# Designing a minibinder for an Arthrobacter UspA domain

An exposed β-strand poses a double chemical problem: its polar backbone needs hydrogen-bond partners, while the oily side chains around it need cover from water. A 63-residue minibinder meets such a site on the UspA domain-containing protein from Arthrobacter. All structures here are computed, and every verdict on binding is a prediction drawn from them, not a measurement.

Target sequence: MIANDSSASGLPSGPLTYSGPVIAAVIPDQPEGVIRHAAALASSFGTGLVCAYVDMSCYTARNYRDGVERFIPINPDSLNGFDQGTVDRIQEELERRLAGTTVRWSLRGLAGEPAHELSILADRLDASMIVVGTRRPGLSKRLEELVEGSVAAHLAHHQSRPVVVIPLHPHRYGGGR

Starting binder: MKFFVFRSNSNDLEVVALFNDDDEPVIVVLFPKSSRERGETPARAIIEFLKDNPEYFEEFLKN

This is the structural model for those sequences.
Amino acid sequence: MIANDSSASGLPSGPLTYSGPVIAAVIPDQPEGVIRHAAALASSFGTGLVCAYVDMSCYTARNYRDGVERFIPINPDSLNGFDQGTVDRIQEELERRLAGTTVRWSLRGLAGEPAHELSILADRLDASMIVVGTRRPGLSKRLEELVEGSVAAHLAHHQSRPVVVIPLHPHRYGGGR
Amino acid sequence: MKFFVFRSNSNDLEVVALFNDDDEPVIVVLFPKSSRERGETPARAIIEFLKDNPEYFEEFLKN
């Protein structure tokens, strides 16, 4: 089908340079701030939302001749491949957390180094922005630490889309409510 | 709530940060130099979204 695919680019393009989905990096049992902010941004700018979990115990082997991607365990003795169980758990969490939204969303499993794999996904989807949380509660009080966080800094240097960093508040993480 | 805009000395990054009343950052947006080379900066759009959605701050500050 031709011509009809141009209607996918017909969504209102706000002031963003890219019109594709907001990508949100997610992990299991993540504080709600990351997904809450990502969904609010997607809704505000009229985009979709793609949540991405990156399994660092595997890497992606890419066959350039046919474009096929395979997830390979980093430990060759591992009997466990890609962690689909964690993806399924995150899917269930997102169904609850996003039940009230009108934003179209989906979850993707990726394998490898997070900044690298998120950059590839963002390019493929023409993503408008990439949303990440901080890794450790309490360490996000200083702006320098957020700017120098390994995933966010790597994303900022490896691709052109804005990187939105959601600091974890101690009161909202780890039962310190 | 305060918006603060600065450039990172080391990396050609424009940074927009929103701080709560305790001077803690609540959201930080990193704008790579290459995003600015495409014309508009999305920084203004994200800042205006945050200004226009004050309930966003209240939810973020909840215990």

The binder begins with its third strand paired to target V163 and V165. Each trial makes swaps in the current lead, the best binder so far, and is compared with it.

## Trial 1: V28R, L30F, E58N

Q: Binder V28 and L30 make that strand pairing, with V28 against target L143 and L30 against target V147, A152, A156 and V165. E58 has no steady partner. Do V28R, L30F and E58N weaken or strengthen the predicted grip?

A: They weaken it greatly, and the model cannot place the binder reliably. A charge and a bulky ring probably disrupt this snug, oily seam.

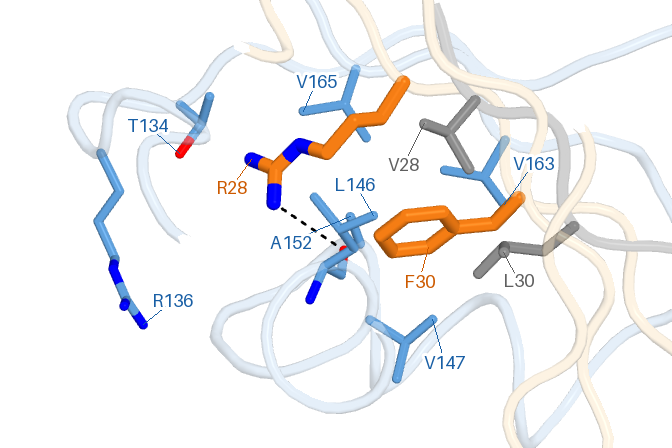
L30F and V28R near target L146, V147, V163 and V165, with old side chains gray, new ones orange and target residues blue. Dashes in these pictures mark polar contacts in a single prediction; the text counts only contacts that most of the models share.

## Trial 2: P42V, A45R, Y56F

Q: In the binder's helices, P42 grazes target L16, T17 and P162, A45 meets target P15 and F45, and Y56 meets target A40. Is the P42V, A45R, Y56F variant predicted to bind more tightly or more loosely?

A: Far more tightly, so it becomes the current lead. The binder shifts: V42 settles against target F45 and P162, R45 keeps target F45, and F56 covers target H37 and A40. Better nonpolar packing may explain the gain, though no single swap can claim it.

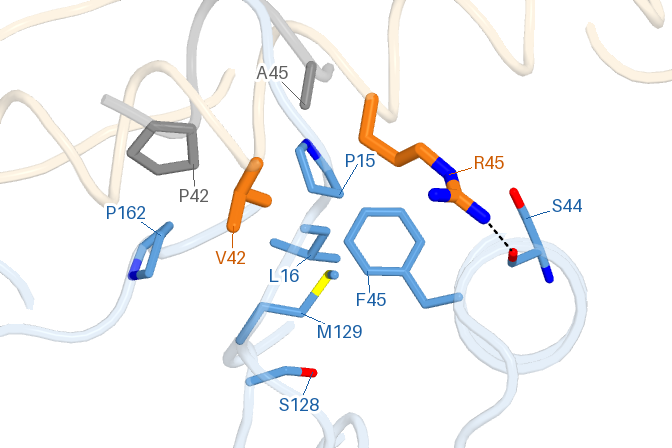
P42V and A45R near target P15, L16, F45 and P162.

## Trial 3: F3Y, N9R, L13M

Q: Binder L13 rests on target A156 and H157, while F3 and N9 lack steady partners. Claim: F3Y, N9R and L13M improve predicted binding. Agree or disagree?

A: Disagree; it is about equal, and the lead stays. M13 keeps the same partners, suggesting that another flexible nonpolar chain serves here. Y3 and R9 stay unengaged.

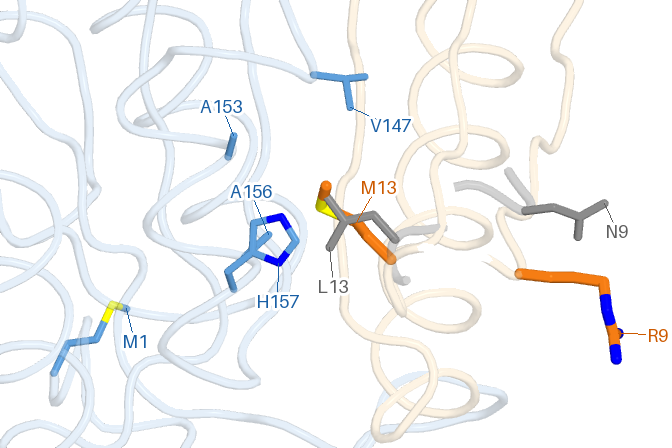
L13M and N9R, shown with target M1, A156 and H157.

## Trial 4: V29A, F56M

Q: Binder V29 skims target P162, V163 and V164, and F56 covers target H37 and A40. Do V29A and F56M favor or disfavor modelled binding?

A: They disfavor it. A29 remains marginal and M56 only brushes target A40. Losing the ring's broad face is a likely cost.

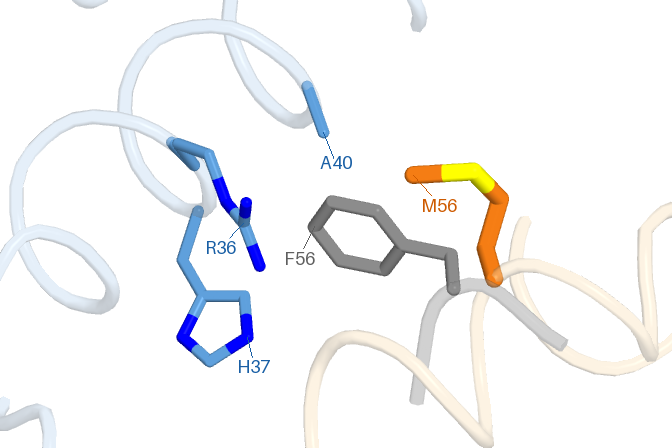
F56M beside target R36, H37 and A40.

## Trial 5: V5I, A17L, K51E

Q: Binder A17 touches target L143, while V5 and K51 have no lasting contacts. What do V5I, A17L and K51E do to the predicted grip?

A: They weaken it. L17 still meets target L143, and I5 and E51 find no partner, but the binder moves and its P25 loses target L146. The larger residue at 17 may push the surfaces out of alignment.

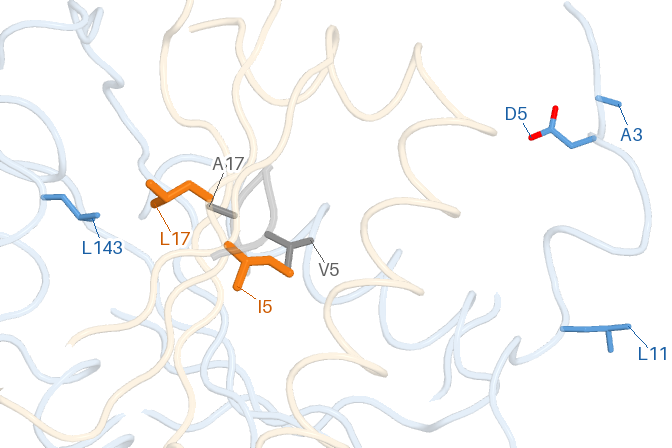
A17L and V5I, shown with target A3, L11 and L143.

## Trial 6: D12L, G39N

Q: Binder D12 has no steady partner, and G39, in the first helix, grazes target P162. Should we expect tighter or looser binding with D12L and G39N?

A: The prediction is much looser. L12 stays unengaged and N39 skims target S160 and P162. The binder shifts, breaking the salt bridge between its E59 and target R36. Perhaps position 39 has little room for a side chain.

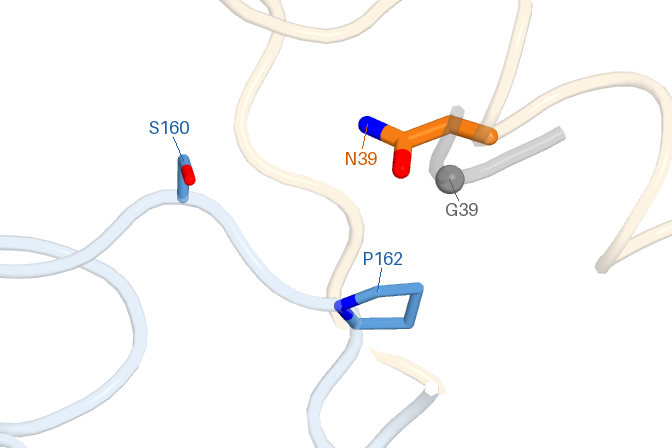
G39N beside target S160 and P162.

## Trial 7: F4R, V5F, P25M

Q: Binder loop residue P25 touches target L143, L146 and P167, and its backbone hydrogen-bonds to target H169. F4 and V5 are unengaged. Claim: F4R, V5F and P25M make a better predicted binder. Agree?

A: Disagree; it is about level. M25 loses target P167 and H169 but keeps both leucines and adds target S140, plausibly an even trade. R4 and F5 make no steady contact.

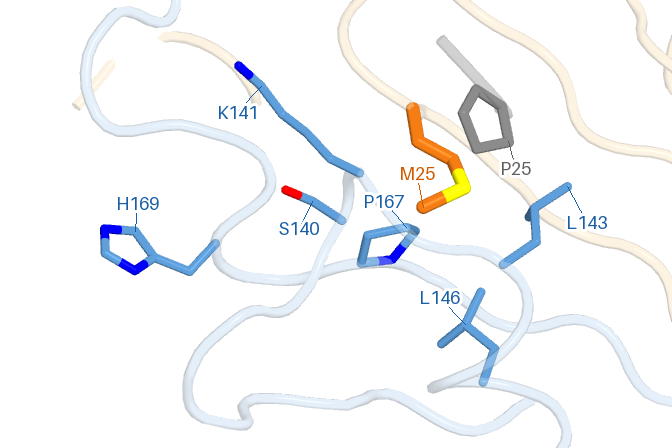
P25M among target S140, L143, L146, P167 and H169.

## Trial 8: F3R, K51L, F60I

Q: Binder F60 leans on target H37, while F3 and K51 hold nothing steadily. Do F3R, K51L and F60I favor or disfavor predicted binding?

A: They do neither. I60 still reaches target H37, so this contact seems not to need a ring. R3 and L51 remain free.

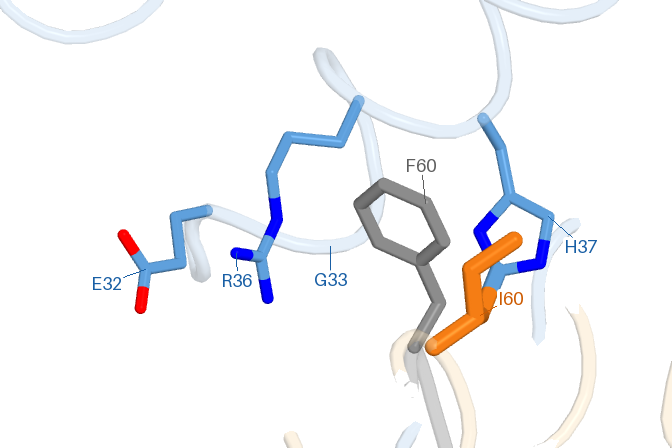
F60I near target G33, R36 and H37.

## Trial 9: L30E, N63Q

Q: Binder L30 touches target V147 and pairs with the backbone of target V163. Terminal N63 hydrogen-bonds to the backbone of target G33. Do L30E and N63Q weaken or strengthen the modelled grip?

A: They weaken it. E30 keeps both contacts, but a carboxylate among oily residues probably pays heavily for shedding water. Q63 also loses its hydrogen bond.

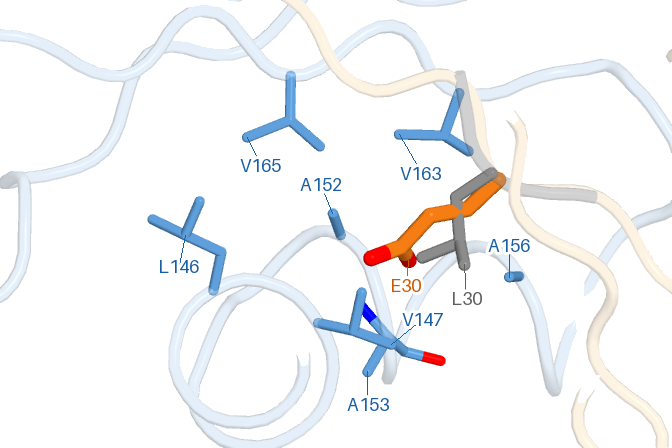
L30E among target V147, A152, V163 and V165.

## Trial 10: A17R, P25K, V28A

Q: Binder A17, P25 and V28 all touch target L143, and P25 also reaches target L146, P167 and H169. Is the A17R, P25K, V28A variant predicted to bind more tightly or more loosely?

A: More loosely. The binder shifts and all three positions let go of target L143. R17 hydrogen-bonds to the backbone of target S140 and K141, K25 turns to target G138 and L139, and A28 keeps just its strand pairing. The new polar bonds apparently cannot repay the lost nonpolar cover.

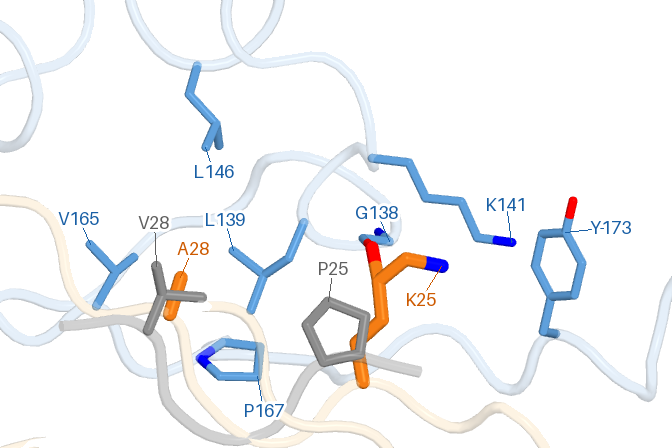
P25K and V28A near target G138, L139, L146 and V165.

## Trial 11: I27M, R38E

Q: Binder I27 lies on target V164 and I166. R38 touches target Y18 and P162 and hydrogen-bonds to the backbone of target A127, close to the positive target R161. Claim: I27M and R38E improve predicted binding. Agree or disagree?

A: Agree, and this becomes the current lead. M27 keeps target V164, while E38 hydrogen-bonds to target T17 and the backbone of target T17 and Y18. Binder V42 and R45 also gain target L16. Relieved repulsion and the new bonds probably help, though M27 may contribute.

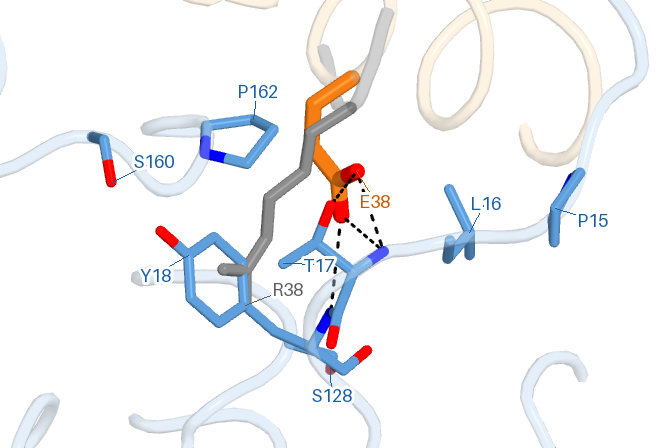
R38E near target L16, T17, Y18 and P162.

## Trial 12: F4L, L13M, E38M

Q: Binder F4 now touches target N4, L13 meets target A153, A156 and H157, and E38 bonds to target T17 and Y18. Do F4L, L13M and E38M favor or disfavor computed binding?

A: They disfavor it. L4 makes only glancing contact, M13 loses target A153, and M38 stays in place without the hydrogen bonds. Since L13M was tolerated earlier, those missing bonds are the likelier cause.

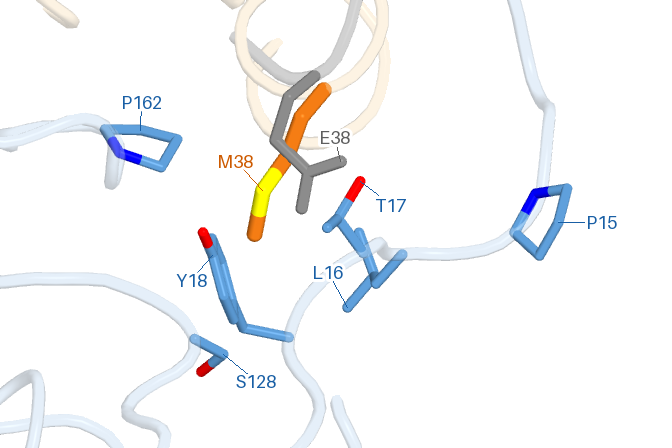
E38M near target L16, T17, Y18 and P162.

## Trial 13: L13D, M27Q, E40V

Q: Binder L13 covers target A153, A156 and H157, M27 covers target V164, and E40 rests on target L11 and P12. How do L13D, M27Q and E40V affect the predicted grip?

A: They weaken it sharply. D13 hydrogen-bonds to target H157 but abandons the alanines. Q27 bonds to target H37 while lying on target V164 and I166, and V40 disengages. Polar groups seem poor substitutes at these oily spots.

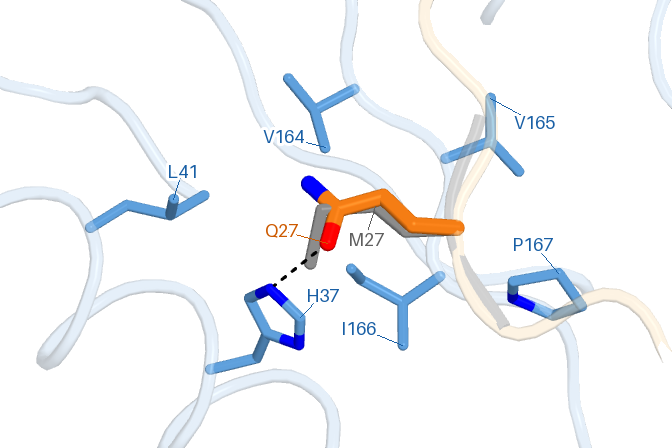
M27Q among target H37, V164 and I166.

## Trial 14: V5S, R7S, L61I

Q: The backbones of binder V5 and L61 hydrogen-bond to target A3 and H169 respectively, and R7 brushes target M1. Is binding predicted to be tighter or looser with V5S, R7S and L61I?

A: Looser. None of the new residues holds a contact, and binder F3 loses target D5, S6 and A8. Serine favors strands less than valine does, which may unsettle the pairing with the target's N-terminal segment.

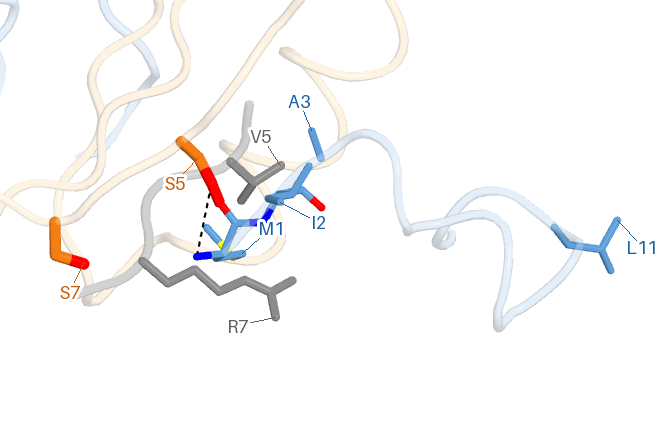
V5S and R7S near target M1, I2 and A3.

## Trial 15: F6I, L30I, F60L

Q: Binder F6 grazes target M1 and I2, L30 meets target V147, A152 and A156, and F60 meets target H37, I166 and P167. Claim: F6I, L30I and F60L make a better predicted binder. Agree?

A: Agree, and it becomes the current lead. I6 reaches target L143, I30 sits against target V147 and V165 with its strand pairing intact, and L60 keeps target H37. Isoleucine suits strands and may fit this patch better, but the swaps cannot be credited separately.

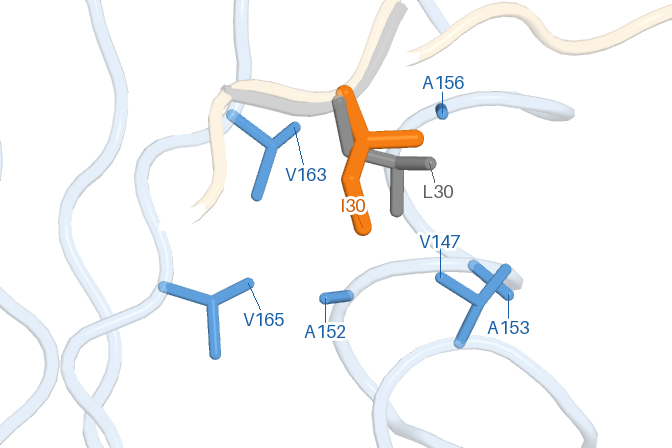
L30I among target V147, A152, A156 and V165.

## Trial 16: F4S, V5Y, P32F

Q: Binder F4 touches target A3, V5 skims the target's N-terminal segment, and P32 rests on target S160. Do F4S, V5Y and P32F favor or disfavor predicted binding?

A: They disfavor it. S4 and Y5 disengage, F32 moves to target A156 and H157, and binder S35 loses its hydrogen bond to target S160. Proline may help shape this end of the strand.

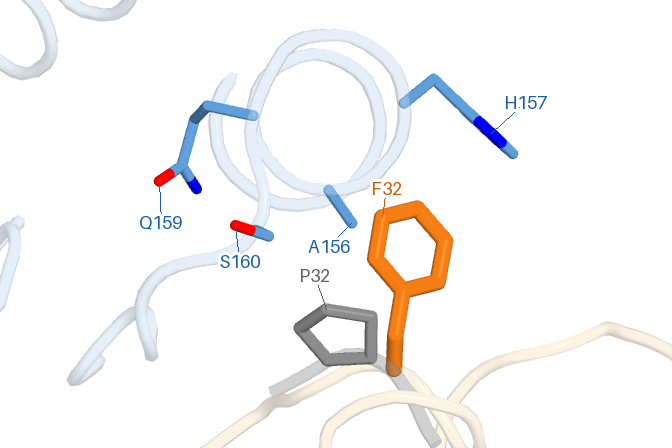
P32F near target A156, H157 and S160.

## Trial 17: K2M, A17I, K51I

Q: Binder K2 is unengaged, A17 touches target L143, and K51 now hydrogen-bonds to the backbone of target S6. Do K2M, A17I and K51I weaken or strengthen the modelled grip?

A: They weaken it. M2 stays free, I17 trades target L143 for L146, and I51 loses the hydrogen bond. Every enlargement at 17 has accompanied a predicted loss, suggesting limited room.

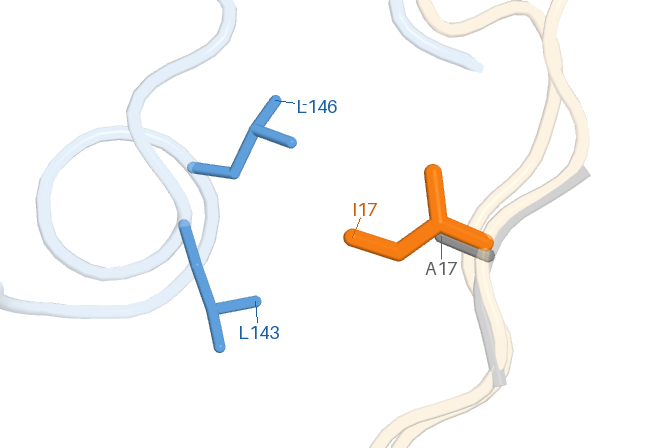
A17I beside target L143 and L146.

## Trial 18: M27V, F56A

Q: Binder M27 lies across target V164 and I166, and F56 covers target H37 and A40. Is the M27V, F56A variant predicted to bind more tightly or more loosely?

A: Far more loosely. V27 only skims the target strand, and A56 hardly reaches target H37. Both side chains appear too short to fill their spaces.

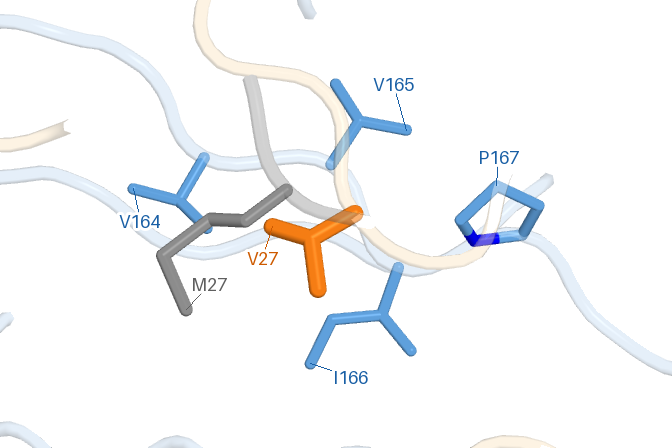
M27V near target V164, V165, I166 and P167.

## The resulting design

The best design overall comes from trial 15 and carries F6I, I27M, L30I, R38E, P42V, A45R, Y56F and F60L. It is predicted to bind far better than the start, with a confidently modelled interface.

Final binder: MKFFVIRSNSNDLEVVALFNDDDEPVMVVIFPKSSREEGETVARRIIEFLKDNPEFFEELLKN

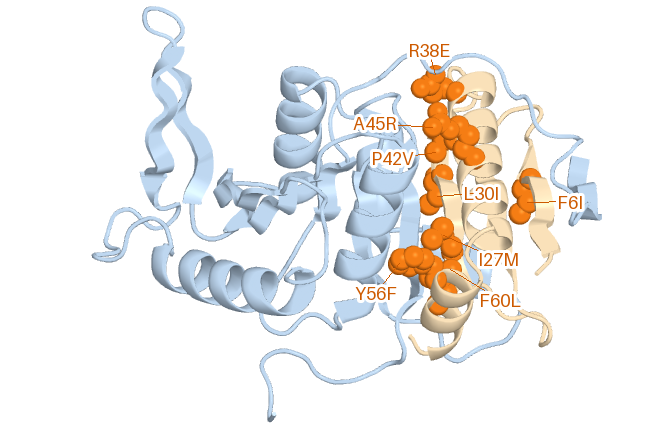
The whole final complex, with the target pale blue, the binder pale orange and side chains that differ from the start as orange spheres.

## What this target wants

Because the swaps came in groups, each positional preference is an inference. The predictions favor a binder strand paired with target V163 and V165 and lined with nonpolar side chains: methionine at binder 27, valine at 28 and isoleucine at 30. Around it, they favor isoleucine at binder 6 and a small alanine at 17 against target L143, with leucine at 13 over target A153 and A156.

In the binder's helices, they favor glutamate at 38 to hydrogen-bond with target T17 and Y18, valine at 42 and arginine at 45 against target L16 and F45, and phenylalanine at 56 over target H37 and A40. An aliphatic side chain suffices at binder 60.

The predictions argue against charged or polar side chains at binder 13, 27, 28 and 30, added bulk at 17, 32 and 39, and shortening 27 or 56. New hydrogen bonds look most useful when they leave the target's oily surface covered.